Scientist: The target is a DUF3806 domain-containing protein from Prauserella shujinwangii: MSAGDMASAMRDRAGSFVAAQAAAGRSFTWEPAEVSRLDGVIEAFVRAEPDSAAEHDMVMSMGSYLGELLVAQAGGRWSYDQESSAATVLLPNGLVAYPHNKVAKRLHHGGDHSLFSYFWYATTRQLLPGSASRDCA

The starting minibinder is: MSKEELKKMLREFMKAFYKQIKKIFPDSDERRSFMKGFVRNFAEDYGNEFDEDEIMKLAEEFLDEIMEEDEEEYD

Backbone model:
Amino acid sequence: MSAGDMASAMRDRAGSFVAAQAAAGRSFTWEPAEVSRLDGVIEAFVRAEPDSAAEHDMVMSMGSYLGELLVAQAGGRWSYDQESSAATVLLPNGLVAYPHNKVAKRLHHGGDHSLFSYFWYATTRQLLPGSASRDCA
Amino acid sequence: MSKEELKKMLREFMKAFYKQIKKIFPDSDERRSFMKGFVRNFAEDYGNEFDEDEIMKLAEEFLDEIMEEDEEEYD
Repeated sequence: MSAGDMASAMRDRAGSFVAAQAAAGRSFTWEPAEVSRLDGVIEAFVRAEPDSAAEHDMVMSMGSYLGELLVAQAGGRWSYDQESSAATVLLPNGLVAYPHNKVAKRLHHGGDHSLFSYFWYATTRQLLPGSASRDCA
Repeated sequence: MSKEELKKMLREFMKAFYKQIKKIFPDSDERRSFMKGFVRNFAEDYGNEFDEDEIMKLAEEFLDEIMEEDEEEYD
């Protein structure tokens, strides 16, 4: 699958998240600041005791939305990891993000896997000593 | 990367990041909770080279030190 096809598919799935939230009375934009609201959405979702199909839909839709916010904030791009059969976001700071996996972890493992904390980490990773400077070699 | 290089990198990064989140989270309990979530991502990022649980223990020690220094400086 080409990078352009992946990006289009992820935008469409992210749109499904926005539409589902709108149907529930919650308006989401495409501004990166929306990321701070995602942990609350997961908390409400878990309280509703979703079945496995609903969990899968949330992982795919919210994960794609999270990835779109990473692209918007950090300038990364969608790609595909053949080995894990997973969509990724390649960030300029060298991080390969797996946003669907991060949503799944938040859903199943709770507060240590805050999506807001992850977004901050992912968009500030280039400030780690040696990570960005080692990349120029 | 050596373990000592990782420790130095983690400490320096946590100090810098803590200063930024003080502007966002005036409550120290909220800051601690946010920092723990943040360092979990660091531990996962470097968990292939180092033991993730060991990194988390180290990060919690550094966080305690950083928060104690902050209280003494009145910044």

Colleague: Every structure and binding change here is a computational prediction, not an observation.

Scientist: What happens with glutamate 12 to methionine and glutamate 44 to alanine?

Colleague: The mutant ranks worse and is set aside. The binder's Glu12, in helix 1, only grazes target Pro129, but its Glu44, in helix 2, forms salt bridges with target Lys102 and Lys105 and hydrogen-bonds to His113. Alanine can do neither, which may matter, though the mutant has no reliable placement to inspect.

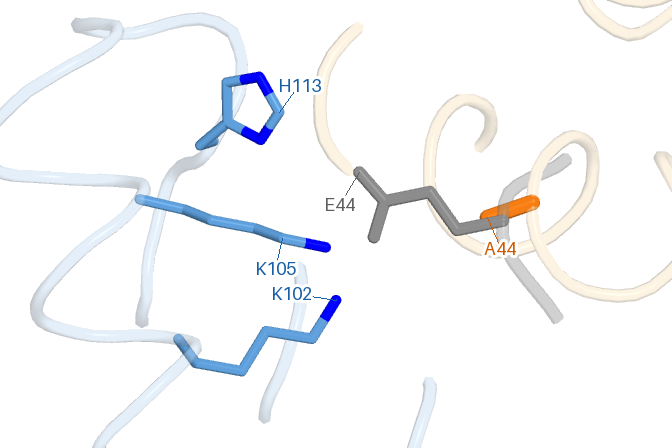
Glutamate 44 to alanine with target Lys102, Lys105 and His113, showing the old side chain in gray, the new in orange and the target's residues in blue. These views use one predicted model apiece and draw its polar contacts as dashes; the discussion ignores those that don't recur across predictions.

Scientist: And asparagine 41 to glutamate with aspartate 45 to glutamate, both in helix 2?

Colleague: Computed binding holds level, so the baseline stays. Position 41 swaps its hydrogen bond to target Lys102 for a salt bridge, while 45 keeps its bonds to target Tyr121 and Arg125. Binder Arg40 loses its salt bridge to target Asp112, perhaps offsetting any gain.

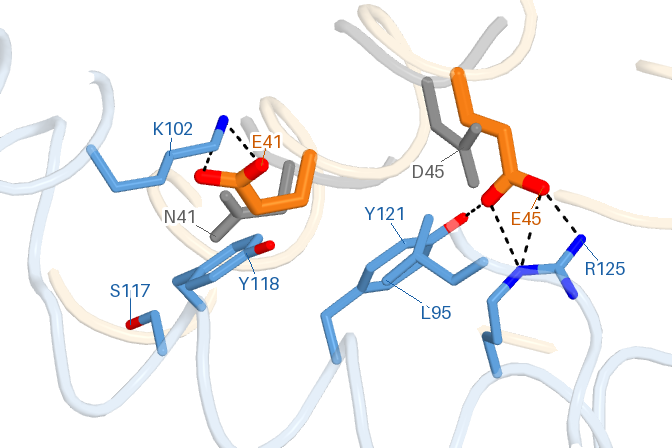
Asparagine 41 and aspartate 45, each to glutamate, with target Lys102, Tyr118, Tyr121 and Arg125.

Scientist: What about phenylalanine 13 to leucine and isoleucine 24 to tyrosine, in helix 1?

Colleague: This is a far better predicted binder and becomes the baseline. Position 13 keeps target Leu128 and exchanges Tyr121 for Thr124 and Arg125. Position 24 leaves target Trp120 for Ala33, Ser36 and Phe116. The binder shifts, bringing its Phe17 and Ile21 against target Phe116 too. Fuller burial of that ring may help, but neither mutation can be credited alone.

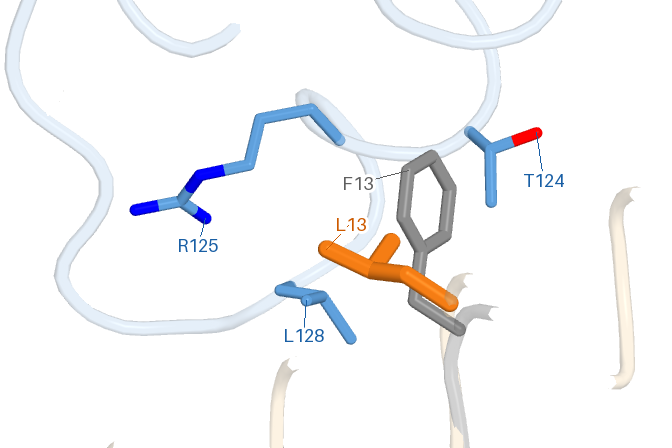
Phenylalanine 13 to leucine with target Thr124, Arg125 and Leu128, the old binder overlaid on the new pose.

Scientist: Glycine 37 to alanine?

Colleague: Computed binding goes up, and Ala37 joins the baseline. The glycine, in helix 2, only brushes target Asp112 and Ser117, whereas alanine rests against Asp112. Its methyl group probably fills a small gap, and alanine also suits a helix better.

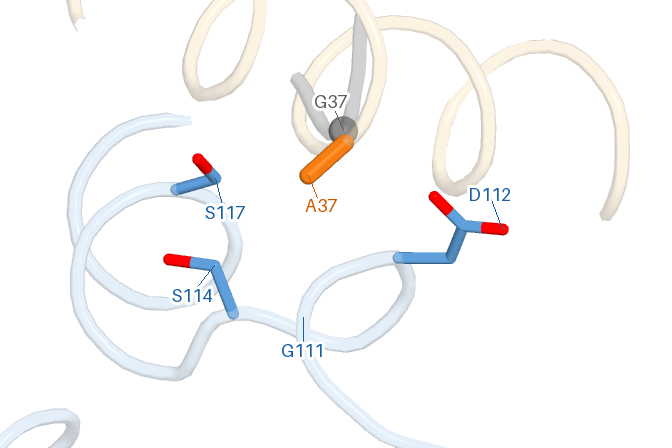
Glycine 37 to alanine with target Asp112, Ser114 and Ser117.

Scientist: Phenylalanine 17 to tryptophan with phenylalanine 38 to tyrosine?

Colleague: The pair ranks far worse and is dropped. Binder Phe17 lies against target Phe116, Ser117 and Trp120, while tryptophan finds no lasting contact and the pose moves. In helix 2, Tyr38 keeps target Ser117 and Tyr121 and adds Trp120. That suggests the larger ring at 17 fits badly.

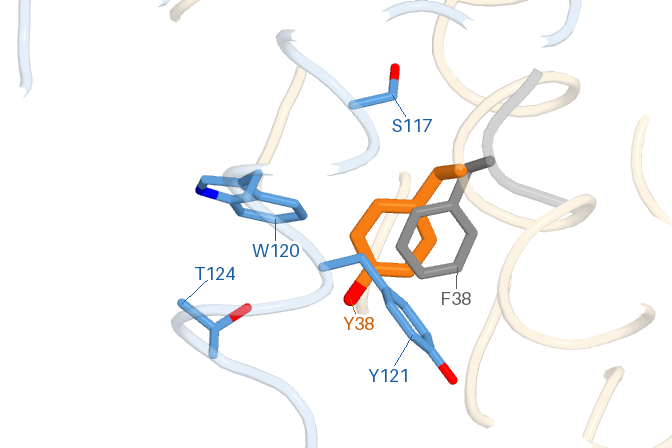
Phenylalanine 38 to tyrosine with target Ser117, Trp120, Tyr121 and Thr124.

Scientist: How does asparagine 41 to aspartate fare?

Colleague: It makes a much poorer predicted binder. Asp41 still touches target Tyr118 and Tyr121 and gains a salt bridge to Lys102, but binder Ala37 and Arg40 lose target Asp112. Glutamate was tolerated in the earlier pair, so charge alone is an unlikely explanation. Perhaps the shorter side chain holds its charge too near the rings.

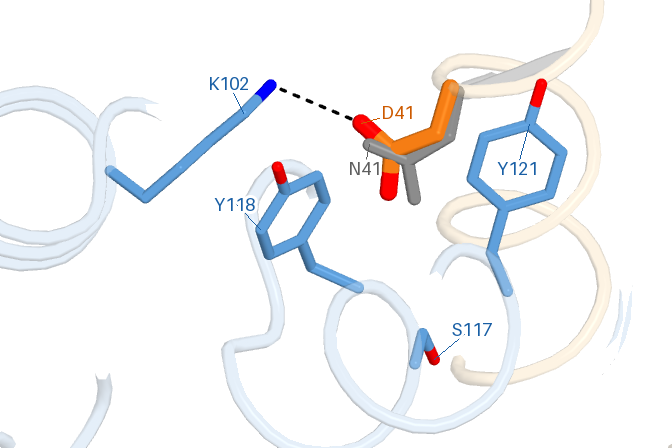
Asparagine 41 to aspartate with target Lys102, Tyr118 and Tyr121.

Scientist: Methionine 9 to serine and glutamine 20 to glycine?

Colleague: Computed binding goes down sharply. In helix 1, Met9 touches target Leu128 and Gln20 touches target Trp120, and neither small replacement keeps a stable contact. Lost packing is a likely cause, and glycine may also loosen the helix.

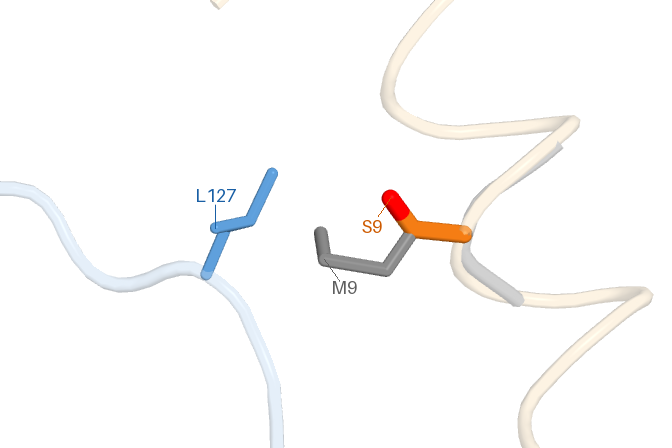
Methionine 9 to serine with target Leu127, the old binder overlaid on the new pose.

Scientist: Leucine 13 to histidine with phenylalanine 17 to leucine?

Colleague: That mutant ranks far below the baseline. His13 keeps target Leu128 but loses Thr124, and Leu17 keeps target Trp120 but loses Phe116 and Ser117. A more polar residue and a smaller one seem to cover this largely hydrophobic surface less well.

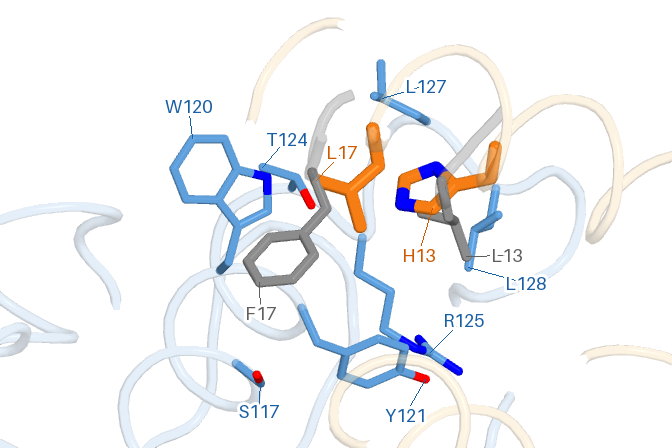
Leucine 13 to histidine and phenylalanine 17 to leucine with target Ser117, Trp120, Thr124 and Leu128.

Scientist: Phenylalanine 38 to arginine?

Colleague: Predicted binding goes down steeply, and the binder has no dependable placement. The ring that lay against target Ser117 and Tyr121 gives way to a flexible, charged chain, which is probably costly to bury.

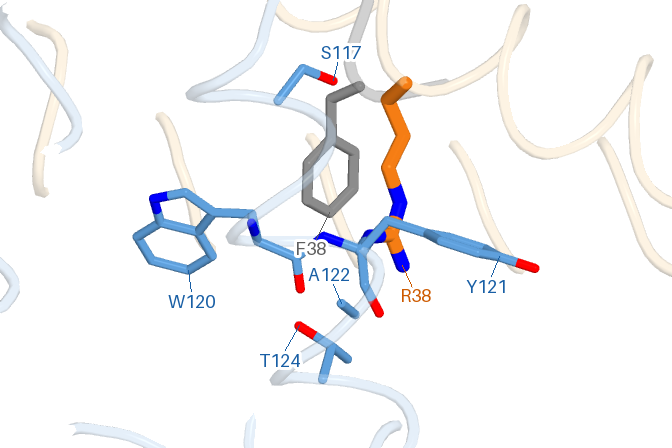
Phenylalanine 38 to arginine with target Ser117, Trp120 and Tyr121.

Scientist: And phenylalanine 38 to methionine?

Colleague: It ranks far worse. Met38 keeps target Tyr121 but loses Ser117. Being hydrophobic is apparently not enough here, and a flat, rigid ring may fill the space better.

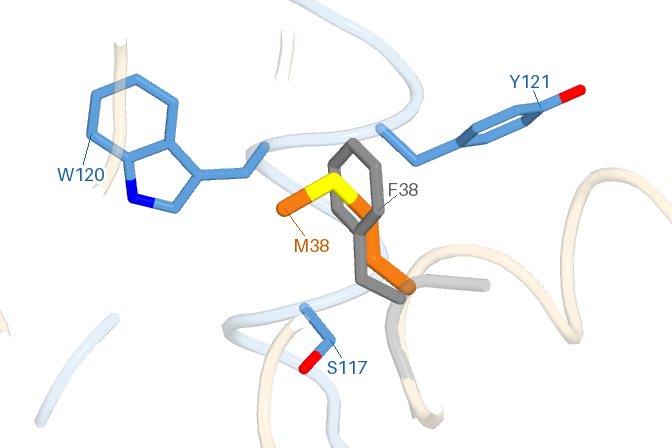
Phenylalanine 38 to methionine with target Ser117, Trp120 and Tyr121.

Scientist: What does glutamine 20 to proline do?

Colleague: The result is a far poorer predicted binder. Pro20 still touches target Trp120, but the pose shifts: binder Leu13 loses target Thr124 and Leu128, and binder Phe17 loses target Phe116. Proline lacks the backbone NH a helix needs, so it probably distorts helix 1.

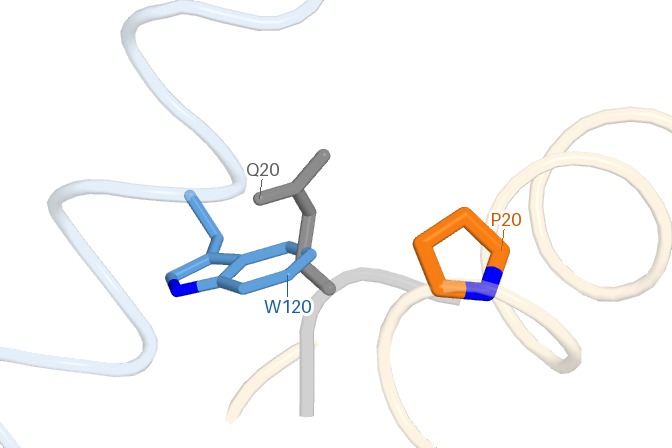
Glutamine 20 to proline with target Trp120.

Scientist: Phenylalanine 38 to tyrosine by itself?

Colleague: It ranks about the same, so Phe38 stays. Tyrosine keeps target Ser117 and Tyr121, adds Trp120 and hydrogen-bonds to Thr124, without a clear gain. This points to Trp17 as the trouble in the earlier pair.

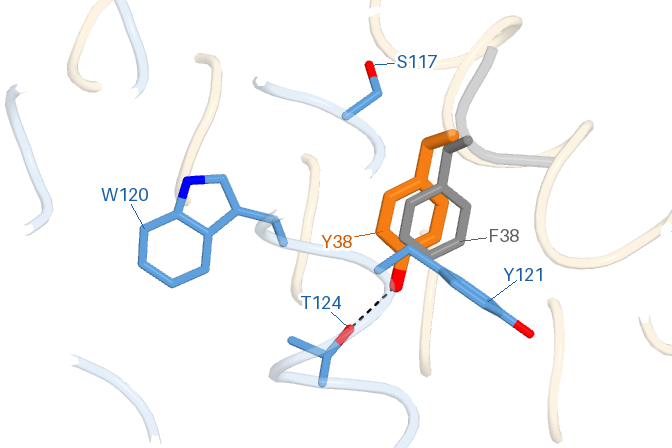
Phenylalanine 38 to tyrosine with target Ser117, Trp120, Tyr121 and Thr124.

Scientist: Alanine 16 to leucine with aspartate 45 to alanine?

Colleague: The mutant is a better predicted binder, and both mutations enter the baseline. In helix 1, Leu16 settles against target Thr124, which alanine hardly reaches. Position 45 gives up its hydrogen bond to target Tyr121 and salt bridge to Arg125, and touches Asp135 instead. Added packing or the removal of a negative charge near Asp135 could help, but the effects aren't separated.

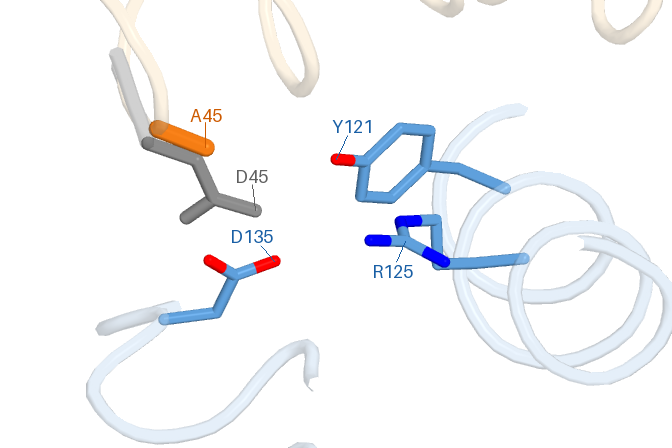
Aspartate 45 to alanine with target Tyr121, Arg125 and Asp135.

Scientist: Phenylalanine 17 and phenylalanine 38, each to leucine?

Colleague: Computed binding goes down a long way. Leu38 keeps target Ser117, Trp120 and Tyr121, but Leu17 trades Phe116, Ser117 and Trp120 for Thr124. Binder Tyr24 also loses target Ala33 and Ser36. Both mutants with Leu17 fare badly, suggesting the ring matters, though each carries another mutation.

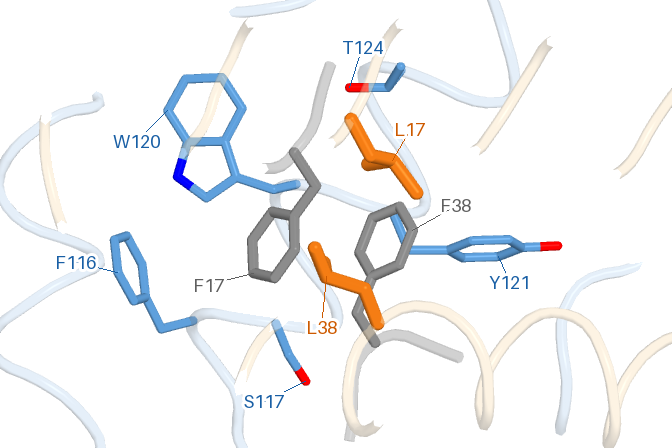
Phenylalanines 17 and 38 to leucine with target Phe116, Ser117, Trp120, Tyr121 and Thr124.

Scientist: Alanine 45 to glutamate?

Colleague: Predicted binding is essentially unchanged, and Ala45 stays. Glutamate leaves target Asp135, touches Ser133 and restores the bonds to Tyr121 and Arg125. Those bonds may only repay the cost of pulling a charge out of water.

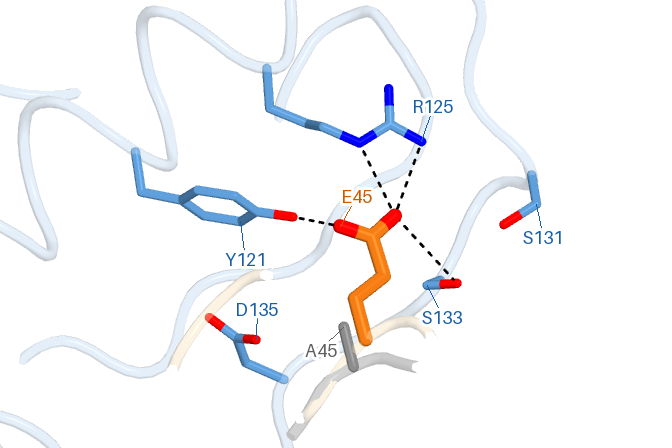
Alanine 45 to glutamate with target Tyr121, Arg125, Ser133 and Asp135.

Scientist: Glutamate 12 to aspartate with phenylalanine 38 to tryptophan?

Colleague: This one ranks far worse. Position 12 loses only a glancing contact with target Leu128. Trp38 keeps target Trp120 and Tyr121 but loses Ser117, and the pose shifts, taking binder Phe17 off target Phe116 and Ser117. Tryptophan may be too bulky, though aspartate could also weaken helix 1.

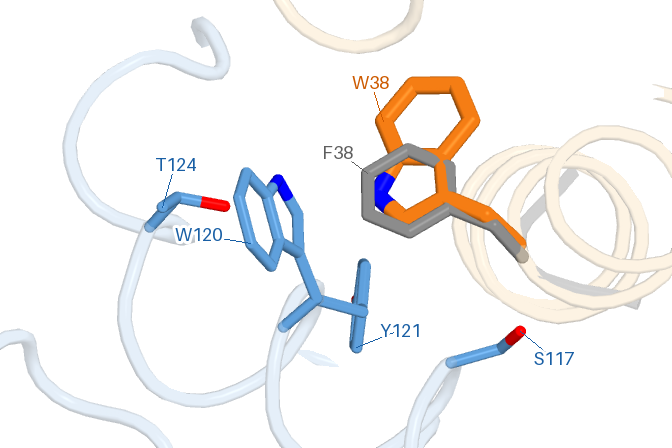
Phenylalanine 38 to tryptophan with target Ser117, Trp120, Tyr121 and Thr124.

Scientist: Which design comes out best?

Colleague: The baseline carrying Leu13, Leu16, Tyr24, Ala37 and Ala45, a far better predicted binder than the start, with a confidently modelled interface: MSKEELKKMLRELMKLFYKQIKKYFPDSDERRSFMKAFVRNFAEAYGNEFDEDEIMKLAEEFLDEIMEEDEEEYD

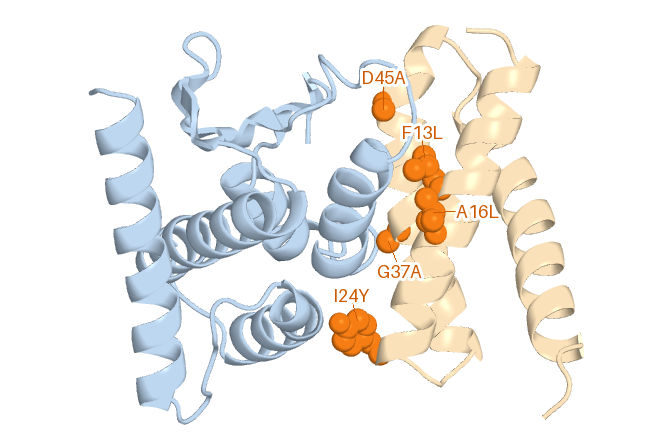
The final complex, with the target in pale blue, the binder in pale orange and the side chains that differ from the start as orange spheres.

Scientist: So what does this target want from a binder?

Colleague: The predictions favor close packing around target Phe116, Ser117, Trp120 and Tyr121, with phenylalanine at binder position 17 and phenylalanine or tyrosine at 38. Around that core they favor leucines at 13 and 16 against target Thr124 and tyrosine at 24 against target Ala33, Ser36 and Phe116, although these arrive in paired mutations. Alanine suits binder position 37, asparagine suits 41, and 45 takes alanine or glutamate.

They argue against arginine or methionine at 38, aspartate at 41 and proline at 20. Less directly, they warn against larger or smaller side chains at 17 and 38, histidine at 13, and trimming Met9, Gln20 or Glu44. An added salt bridge or hydrogen bond does not by itself promise better computed binding.